Client: The target is a DUF507 domain-containing protein from Microvirga.

Target sequence: MPKQSHPPYRMYSPSLDAMMREVLHTLGDIAFANEVELEKVEESVRDPDLRESIKDKIRTAHQQRRQPYVDLLETLRRQQHRQSFAA

Starting nanobody: QWQLVESGGGLVQAGGSLRLSCTASGFTFSDFLVGWYRQTAGNEREWVAWIWTPRNTLYADSVKGRFTISRDNAKNTVYLQMNSLKPEDTAVYYCAAVNVSPDSTDTRPYWGQGTPVTVSS

Modelled complex:
Amino acid sequence: MPKQSHPPYRMYSPSLDAMMREVLHTLGDIAFANEVELEKVEESVRDPDLRESIKDKIRTAHQQRRQPYVDLLETLRRQQHRQSFAA
Amino acid sequence: QWQLVESGGGLVQAGGSLRLSCTASGFTFSDFLVGWYRQTAGNEREWVAWIWTPRNTLYADSVKGRFTISRDNAKNTVYLQMNSLKPEDTAVYYCAAVNVSPDSTDTRPYWGQGTPVTVSS
């Protein structure tokens, strides 16, 4: 696709707002799911050292799951900020 | 060291209104996705609303048009204005905060202790 020759999506298109909402909702879901996983480990693993080791692995996996959405959110934030000034 | 404190819950008749507050201490909300969940007895927590910036809010379908989430970063506080309350809104309401900064190494959600809301018919 060639470079866009007209204003990029009018800078405040409904699709930008919809993508922003979807990314935010996804980040909330990922955070809630991680909390549920950590709570299950807290309830089911008695050895404190093993418990913290398992929780650390869960936290690492959680950071990996969320990172693409955090990166996308930053991109969308910059696009939304430009629309605010361009209007 | 850190804390989320909810307030503003109570007993109200159907059709009434309540305003919940969630204030952070020991950290600042400025880069956080902040929201509300609610829980009825014997059930899992249910998402209610999220706010990131004043412009970026979202709501569960069951509360759209009745609830409004807002934030005041100077007071490190998020509010949930709940209007046209129904008995189905009866729950313990929990504040949650998630750091969404790209460079954060602490991605754990923070939860408050909950504030009970009872809506009588």

Consultant: Every structure and binding outcome here is a prediction, with no measurement behind it.

Client: In the first round, does T107N weaken the interaction between binder and target?

Consultant: Yes, it is predicted to weaken it greatly. The binder's Thr107, in CDR3, hydrogen-bonds to target His62 and rests against Arg66. Asparagine may fit that spot poorly, but it gives no reliable pose to inspect.

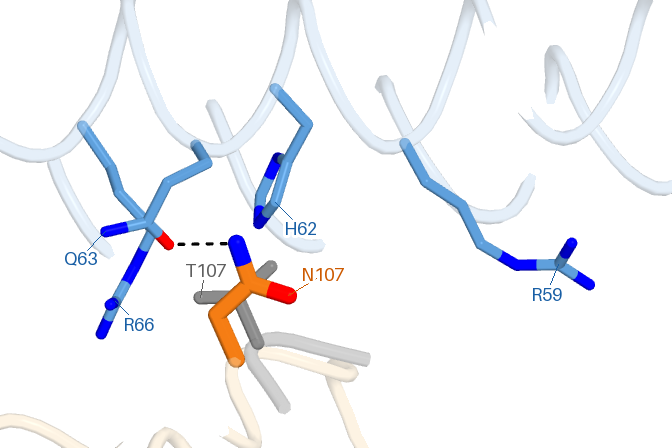
T107N beside target Arg59, His62, Gln63 and Arg66, with the old side chain gray, the new one orange and target residues blue. These views use one predicted model apiece and draw its polar contacts as dashes; the text follows the consensus of the predictions, so the two can differ.

Client: Does L33P give better affinity than the baseline has?

Consultant: No, far poorer predicted affinity. Leu33 in CDR1 lies against target Leu24, and with proline the binder cannot be placed confidently. Proline probably sacrifices that hydrophobic contact and may distort the backbone.

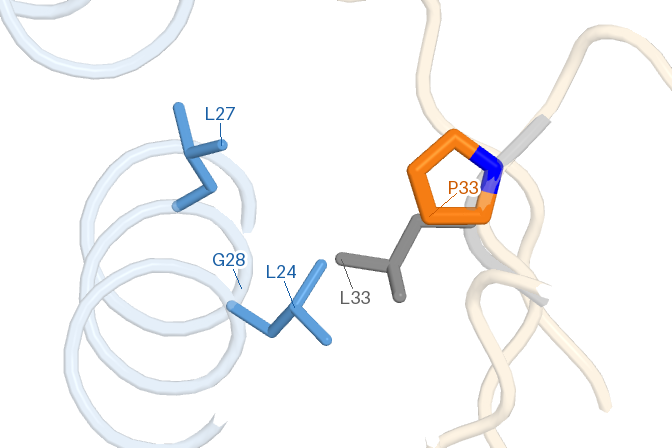
L33P laid onto the earlier design's pose, near target Leu24, Leu27 and Gly28.

Client: I'm thinking about W50A. Worth it?

Consultant: Probably not; binding is predicted to fall steeply. Trp50 in CDR2 covers target Gly28, and the alanine variant has no dependable pose. Glycine lacks a side chain, so it likely leaves a hollow that takes a large ring to fill.

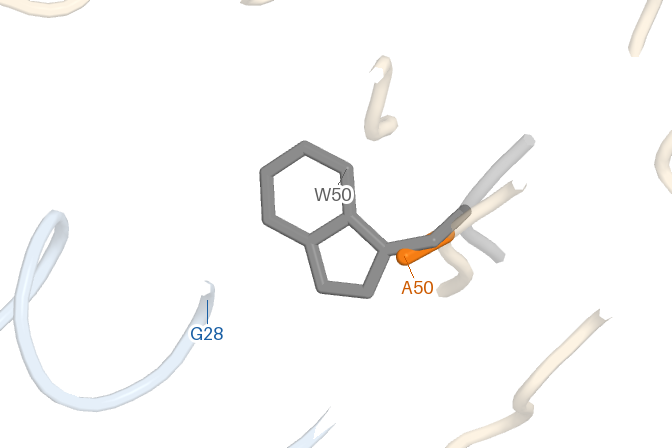
W50A with target Gly28.

Client: Does T57V weaken the interaction?

Consultant: No, the modelled interaction tightens, and this becomes the baseline. Both side chains at this CDR2 position only graze target Arg21, so local contacts don't explain the gain. The binder's Arg55 adds a hydrogen bond to the backbone of target Gln80, suggesting an indirect effect on the loop.

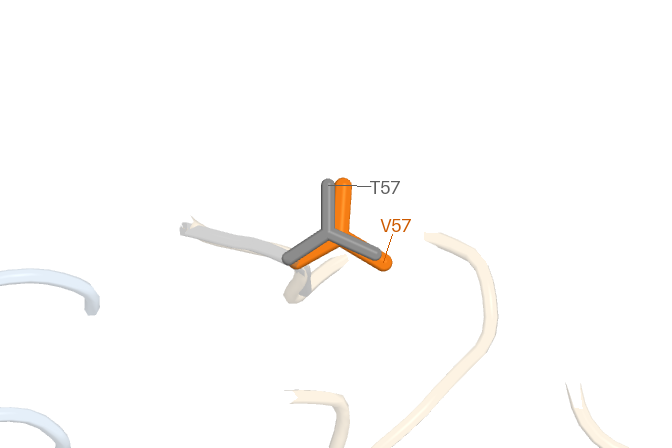
T57V, with no target residue close enough to draw.

Client: Does W52Y improve affinity over that baseline?

Consultant: Yes, predicted affinity is better, and the mutation stays. Tyrosine at this CDR2 site keeps tryptophan's contacts with target Leu24, Leu73 and Arg77, giving up Met20. The binder's Arg55 gains packing against target Asp17, while its Asn56 and Thr107 lose some packing. A smaller aromatic ring may sit more comfortably on this largely hydrophobic patch.

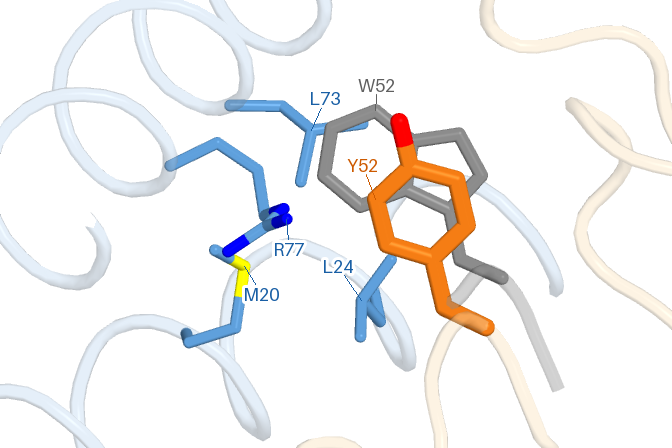
W52Y among target Met20, Leu24, Leu73 and Arg77.

Client: Is L58E worth making?

Consultant: Probably not; a large drop in binding is predicted. Leu58 in CDR2 nestles against target Arg21, Leu24 and His25. Glutamate adds a hydrogen bond to His25 but leaves Leu24, and the binder's Arg55 loses its hydrogen bonds to target Gln80 and Gln83. The new bond apparently cannot repay those losses.

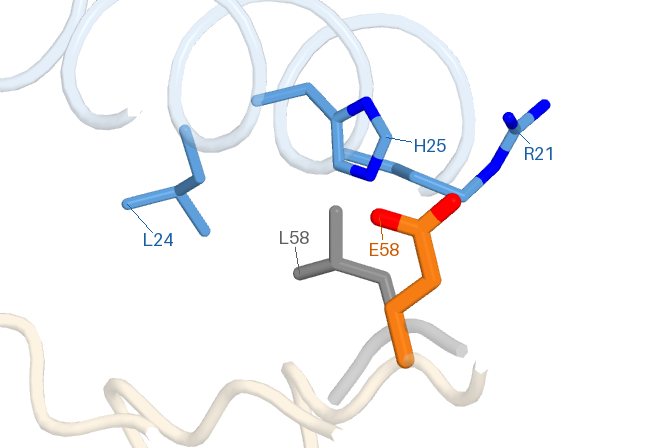
L58E beside target Arg21, Leu24 and His25.

Client: Does L58S weaken the interaction?

Consultant: Yes, severely, according to the prediction. Serine makes no lasting target contact, and the binder's Arg55 loses the same bonds, although other CDR2 residues gain packing. Together, these rounds suggest that position 58 needs both reach and hydrophobicity.

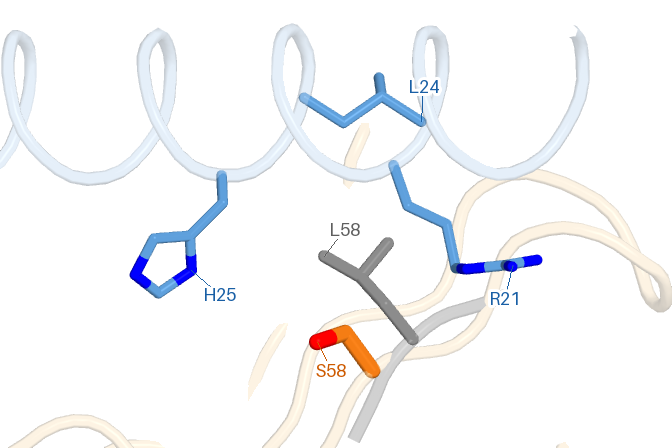
L58S beside target Arg21, Leu24 and His25.

Client: Does P109S give better affinity than the baseline?

Consultant: No, much poorer computed affinity. Pro109 in CDR3 sits against target Ala31 and Glu35, whereas serine only brushes Ala31. The binder shifts, and its Tyr52 comes away from target Leu73 and Arg77. A small polar side chain seems unable to hold this part in place.

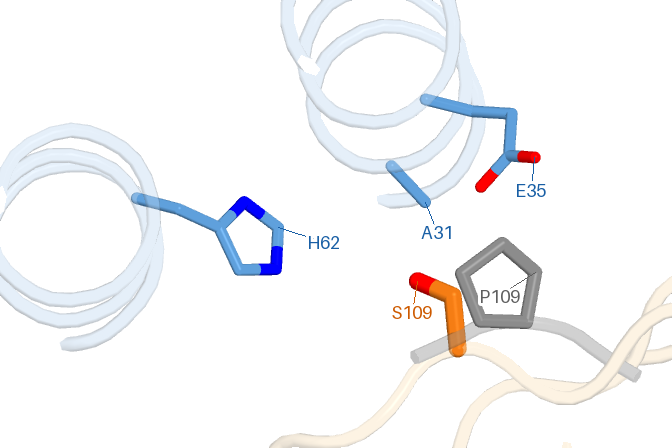
P109S near target Ala31, Glu35 and His62.

Client: What about R55T? Worth it?

Consultant: Probably not; binding is expected to fall. Arg55 in CDR2 forms a salt bridge with target Asp17, touches Tyr12, and hydrogen-bonds to Gln83 and the Gln80 backbone. Threonine sustains none of this, presumably because it is short and uncharged.

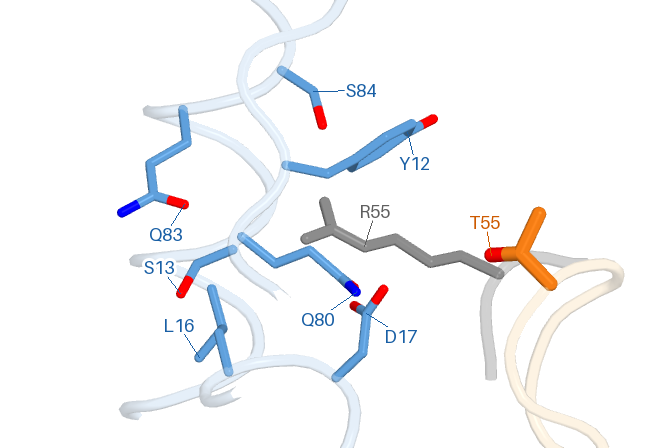
R55T with target Tyr12, Asp17, Gln80, Gln83 and Ser84.

Client: Does Y52I weaken the interaction?

Consultant: Yes, the predicted interaction is far weaker. The binder's Tyr52 spans target Leu24, Leu73 and Arg77, while isoleucine yields no trustworthy pose. Since tryptophan and tyrosine both fit here, the patch seems to need a flat ring as well as hydrophobicity.

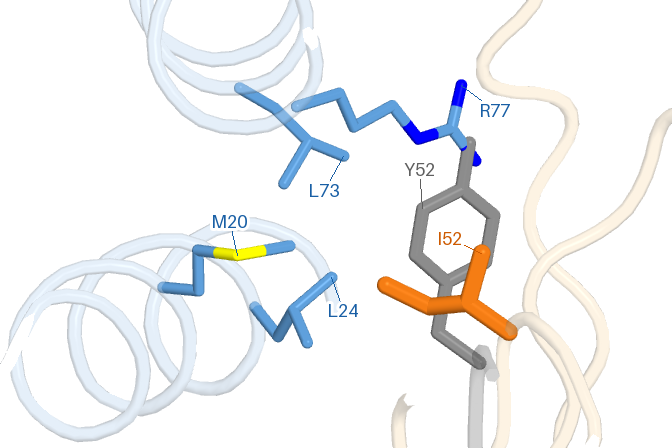
Y52I among target Met20, Leu24, Leu73 and Arg77.

Client: Does P102S improve on the baseline's affinity?

Consultant: No, poorer affinity is predicted. Pro102 in CDR3 leans on target Val70. Serine keeps that contact and adds hydrogen bonds to target Gln67 and Glu74, but the binder's Arg55 loses its bonds to target Gln80 and Gln83. Those losses, or a more flexible loop, may outweigh the additions.

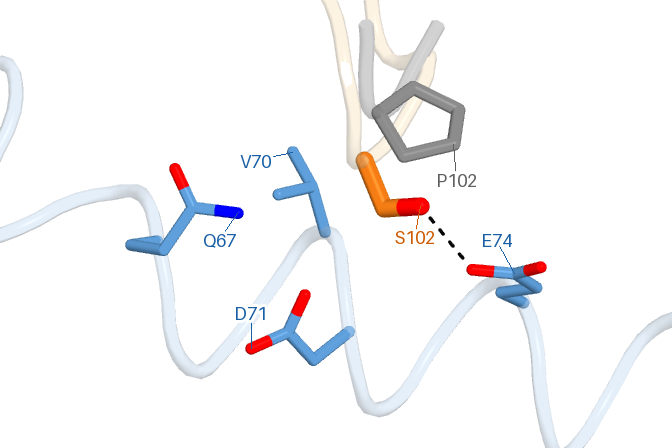
P102S near target Gln67, Val70, Asp71 and Glu74.

Client: I'm considering T53Y. Worth it?

Consultant: Not for binding; no real change is expected, so the baseline stands. Thr53 in CDR2 touches target Arg77, while tyrosine finds no stable partner. The binder's Arg55 loses its salt bridge, but its Tyr52, Asn56 and Ser104 gain contacts, which may compensate.

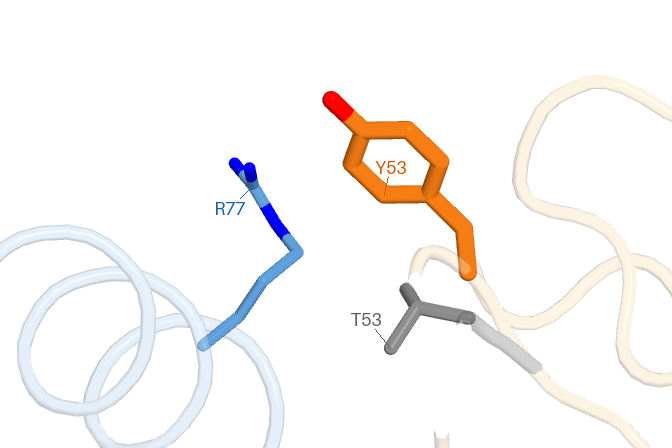
T53Y with target Arg77.

Client: Does P109L weaken the interaction?

Consultant: No, it is predicted to tighten, and the mutation joins the baseline. Leucine at this CDR3 site keeps target Ala31 and trades Glu35 for Phe32, plausibly a better partner for a hydrophobic side chain. The binder's Arg55 and Thr107 gain hydrogen bonds to target Ser84 and His62, respectively, though its Tyr52 leaves target Arg77.

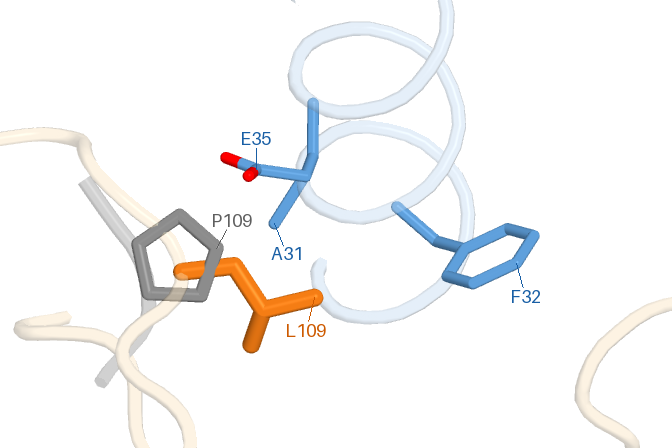
P109L beside target Ala31, Phe32 and Glu35.

Client: Does S30D give better affinity than this baseline?

Consultant: No, predicted affinity is about equal, and serine stays. Neither residue at this CDR1 position engages the target consistently, so the added charge probably has little to act on.

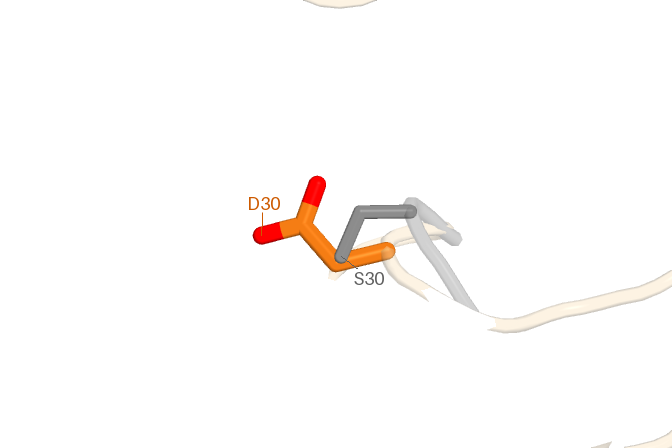
S30D, with no target residue near enough to show.

Client: Would P102L be worthwhile?

Consultant: Not for binding; the prediction is about the same, so proline remains. In this baseline, the binder's Pro102 contacts target Val70 and Glu74, and its backbone hydrogen-bonds to Gln67. Leucine retains only Glu74. These contacts don't explain why leucine is tolerated when serine is not, though nonpolar character may matter.

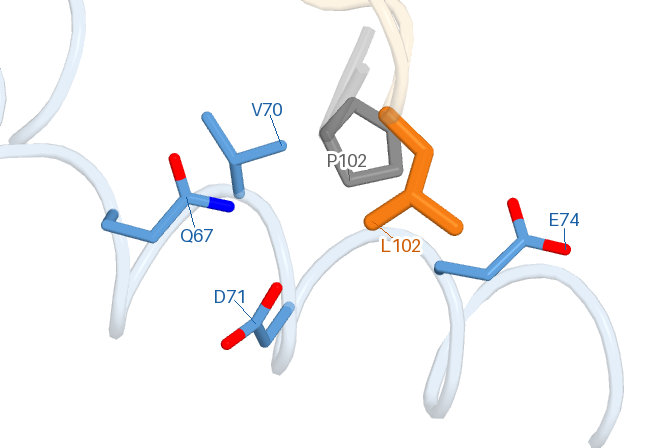
P102L near target Gln67, Val70, Asp71 and Glu74.

Client: Does V100A weaken the interaction?

Consultant: No, the modelled interaction is essentially unaffected, and the baseline holds. Val100 in CDR3 presses against target Leu27 and Leu73, which alanine scarcely reaches. That packing may contribute little, or the binder's Tyr52 may offset its loss by regaining target Arg77.

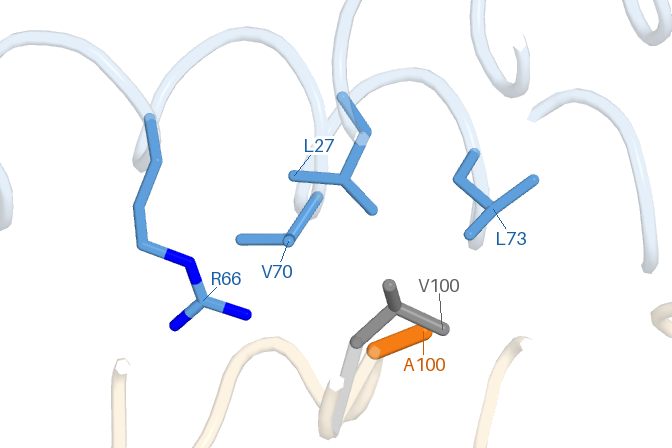
V100A among target Leu27, Arg66, Val70 and Leu73.

Client: Does V98K give better affinity than the baseline?

Consultant: No, far poorer affinity is predicted. Like valine, lysine at this CDR3 position contacts target Ala31, but it also brings a positive charge close to target Arg66, so repulsion is a likely cause. The binder's Arg55 loses hydrogen bonds to target Gln80 and Ser84 as well.

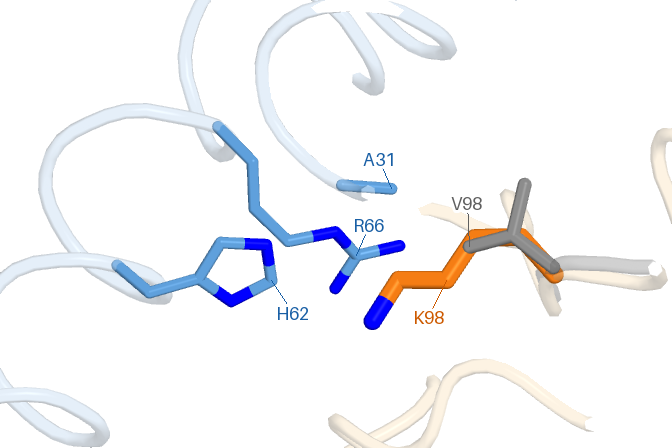
V98K beside target Ala31, His62 and Arg66.

Client: Which design ranks best overall?

Consultant: The one carrying W52Y, T57V and P109L. It is predicted to bind far better than the start, with a confidently modelled interface.

Its sequence: QWQLVESGGGLVQAGGSLRLSCTASGFTFSDFLVGWYRQTAGNEREWVAWIYTPRNVLYADSVKGRFTISRDNAKNTVYLQMNSLKPEDTAVYYCAAVNVSPDSTDTRLYWGQGTPVTVSS

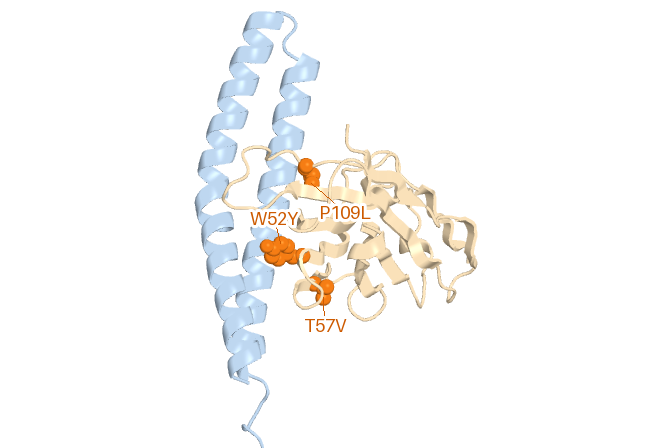
The whole final complex, with the target pale blue, the binder pale orange and the side chains changed by W52Y, T57V and P109L as orange spheres.

Client: So what does this target want from a binder?

Consultant: The predictions favor hydrophobic cover along its helices. The binder's Leu33, Tyr52 and Leu58 gather around target Leu24, and its Trp50 lies over target Gly28. Its Leu109 meets target Phe32 alongside framework residues Tyr37, Arg45 and Trp111, which no round tests. Binder position 52 does best with an aromatic ring, tyrosine ahead of tryptophan, and position 57 prefers valine to threonine despite hardly touching the target.

They also favor specific polar partners: a long, positive side chain at binder position 55 for target Asp17 and the stretch around Gln80, and threonine at 107 for target His62. Binder positions 30, 53 and 100 tolerate the mutations tried, and 102 accepts leucine.

In the binder, the predictions argue against proline at 33, alanine at 50, isoleucine at 52, asparagine at 107, polar replacements at 58, 102 and 109, and a positive charge at 98 near target Arg66. An extra hydrogen bond is no assurance of better predicted binding when other contacts are lost along with it.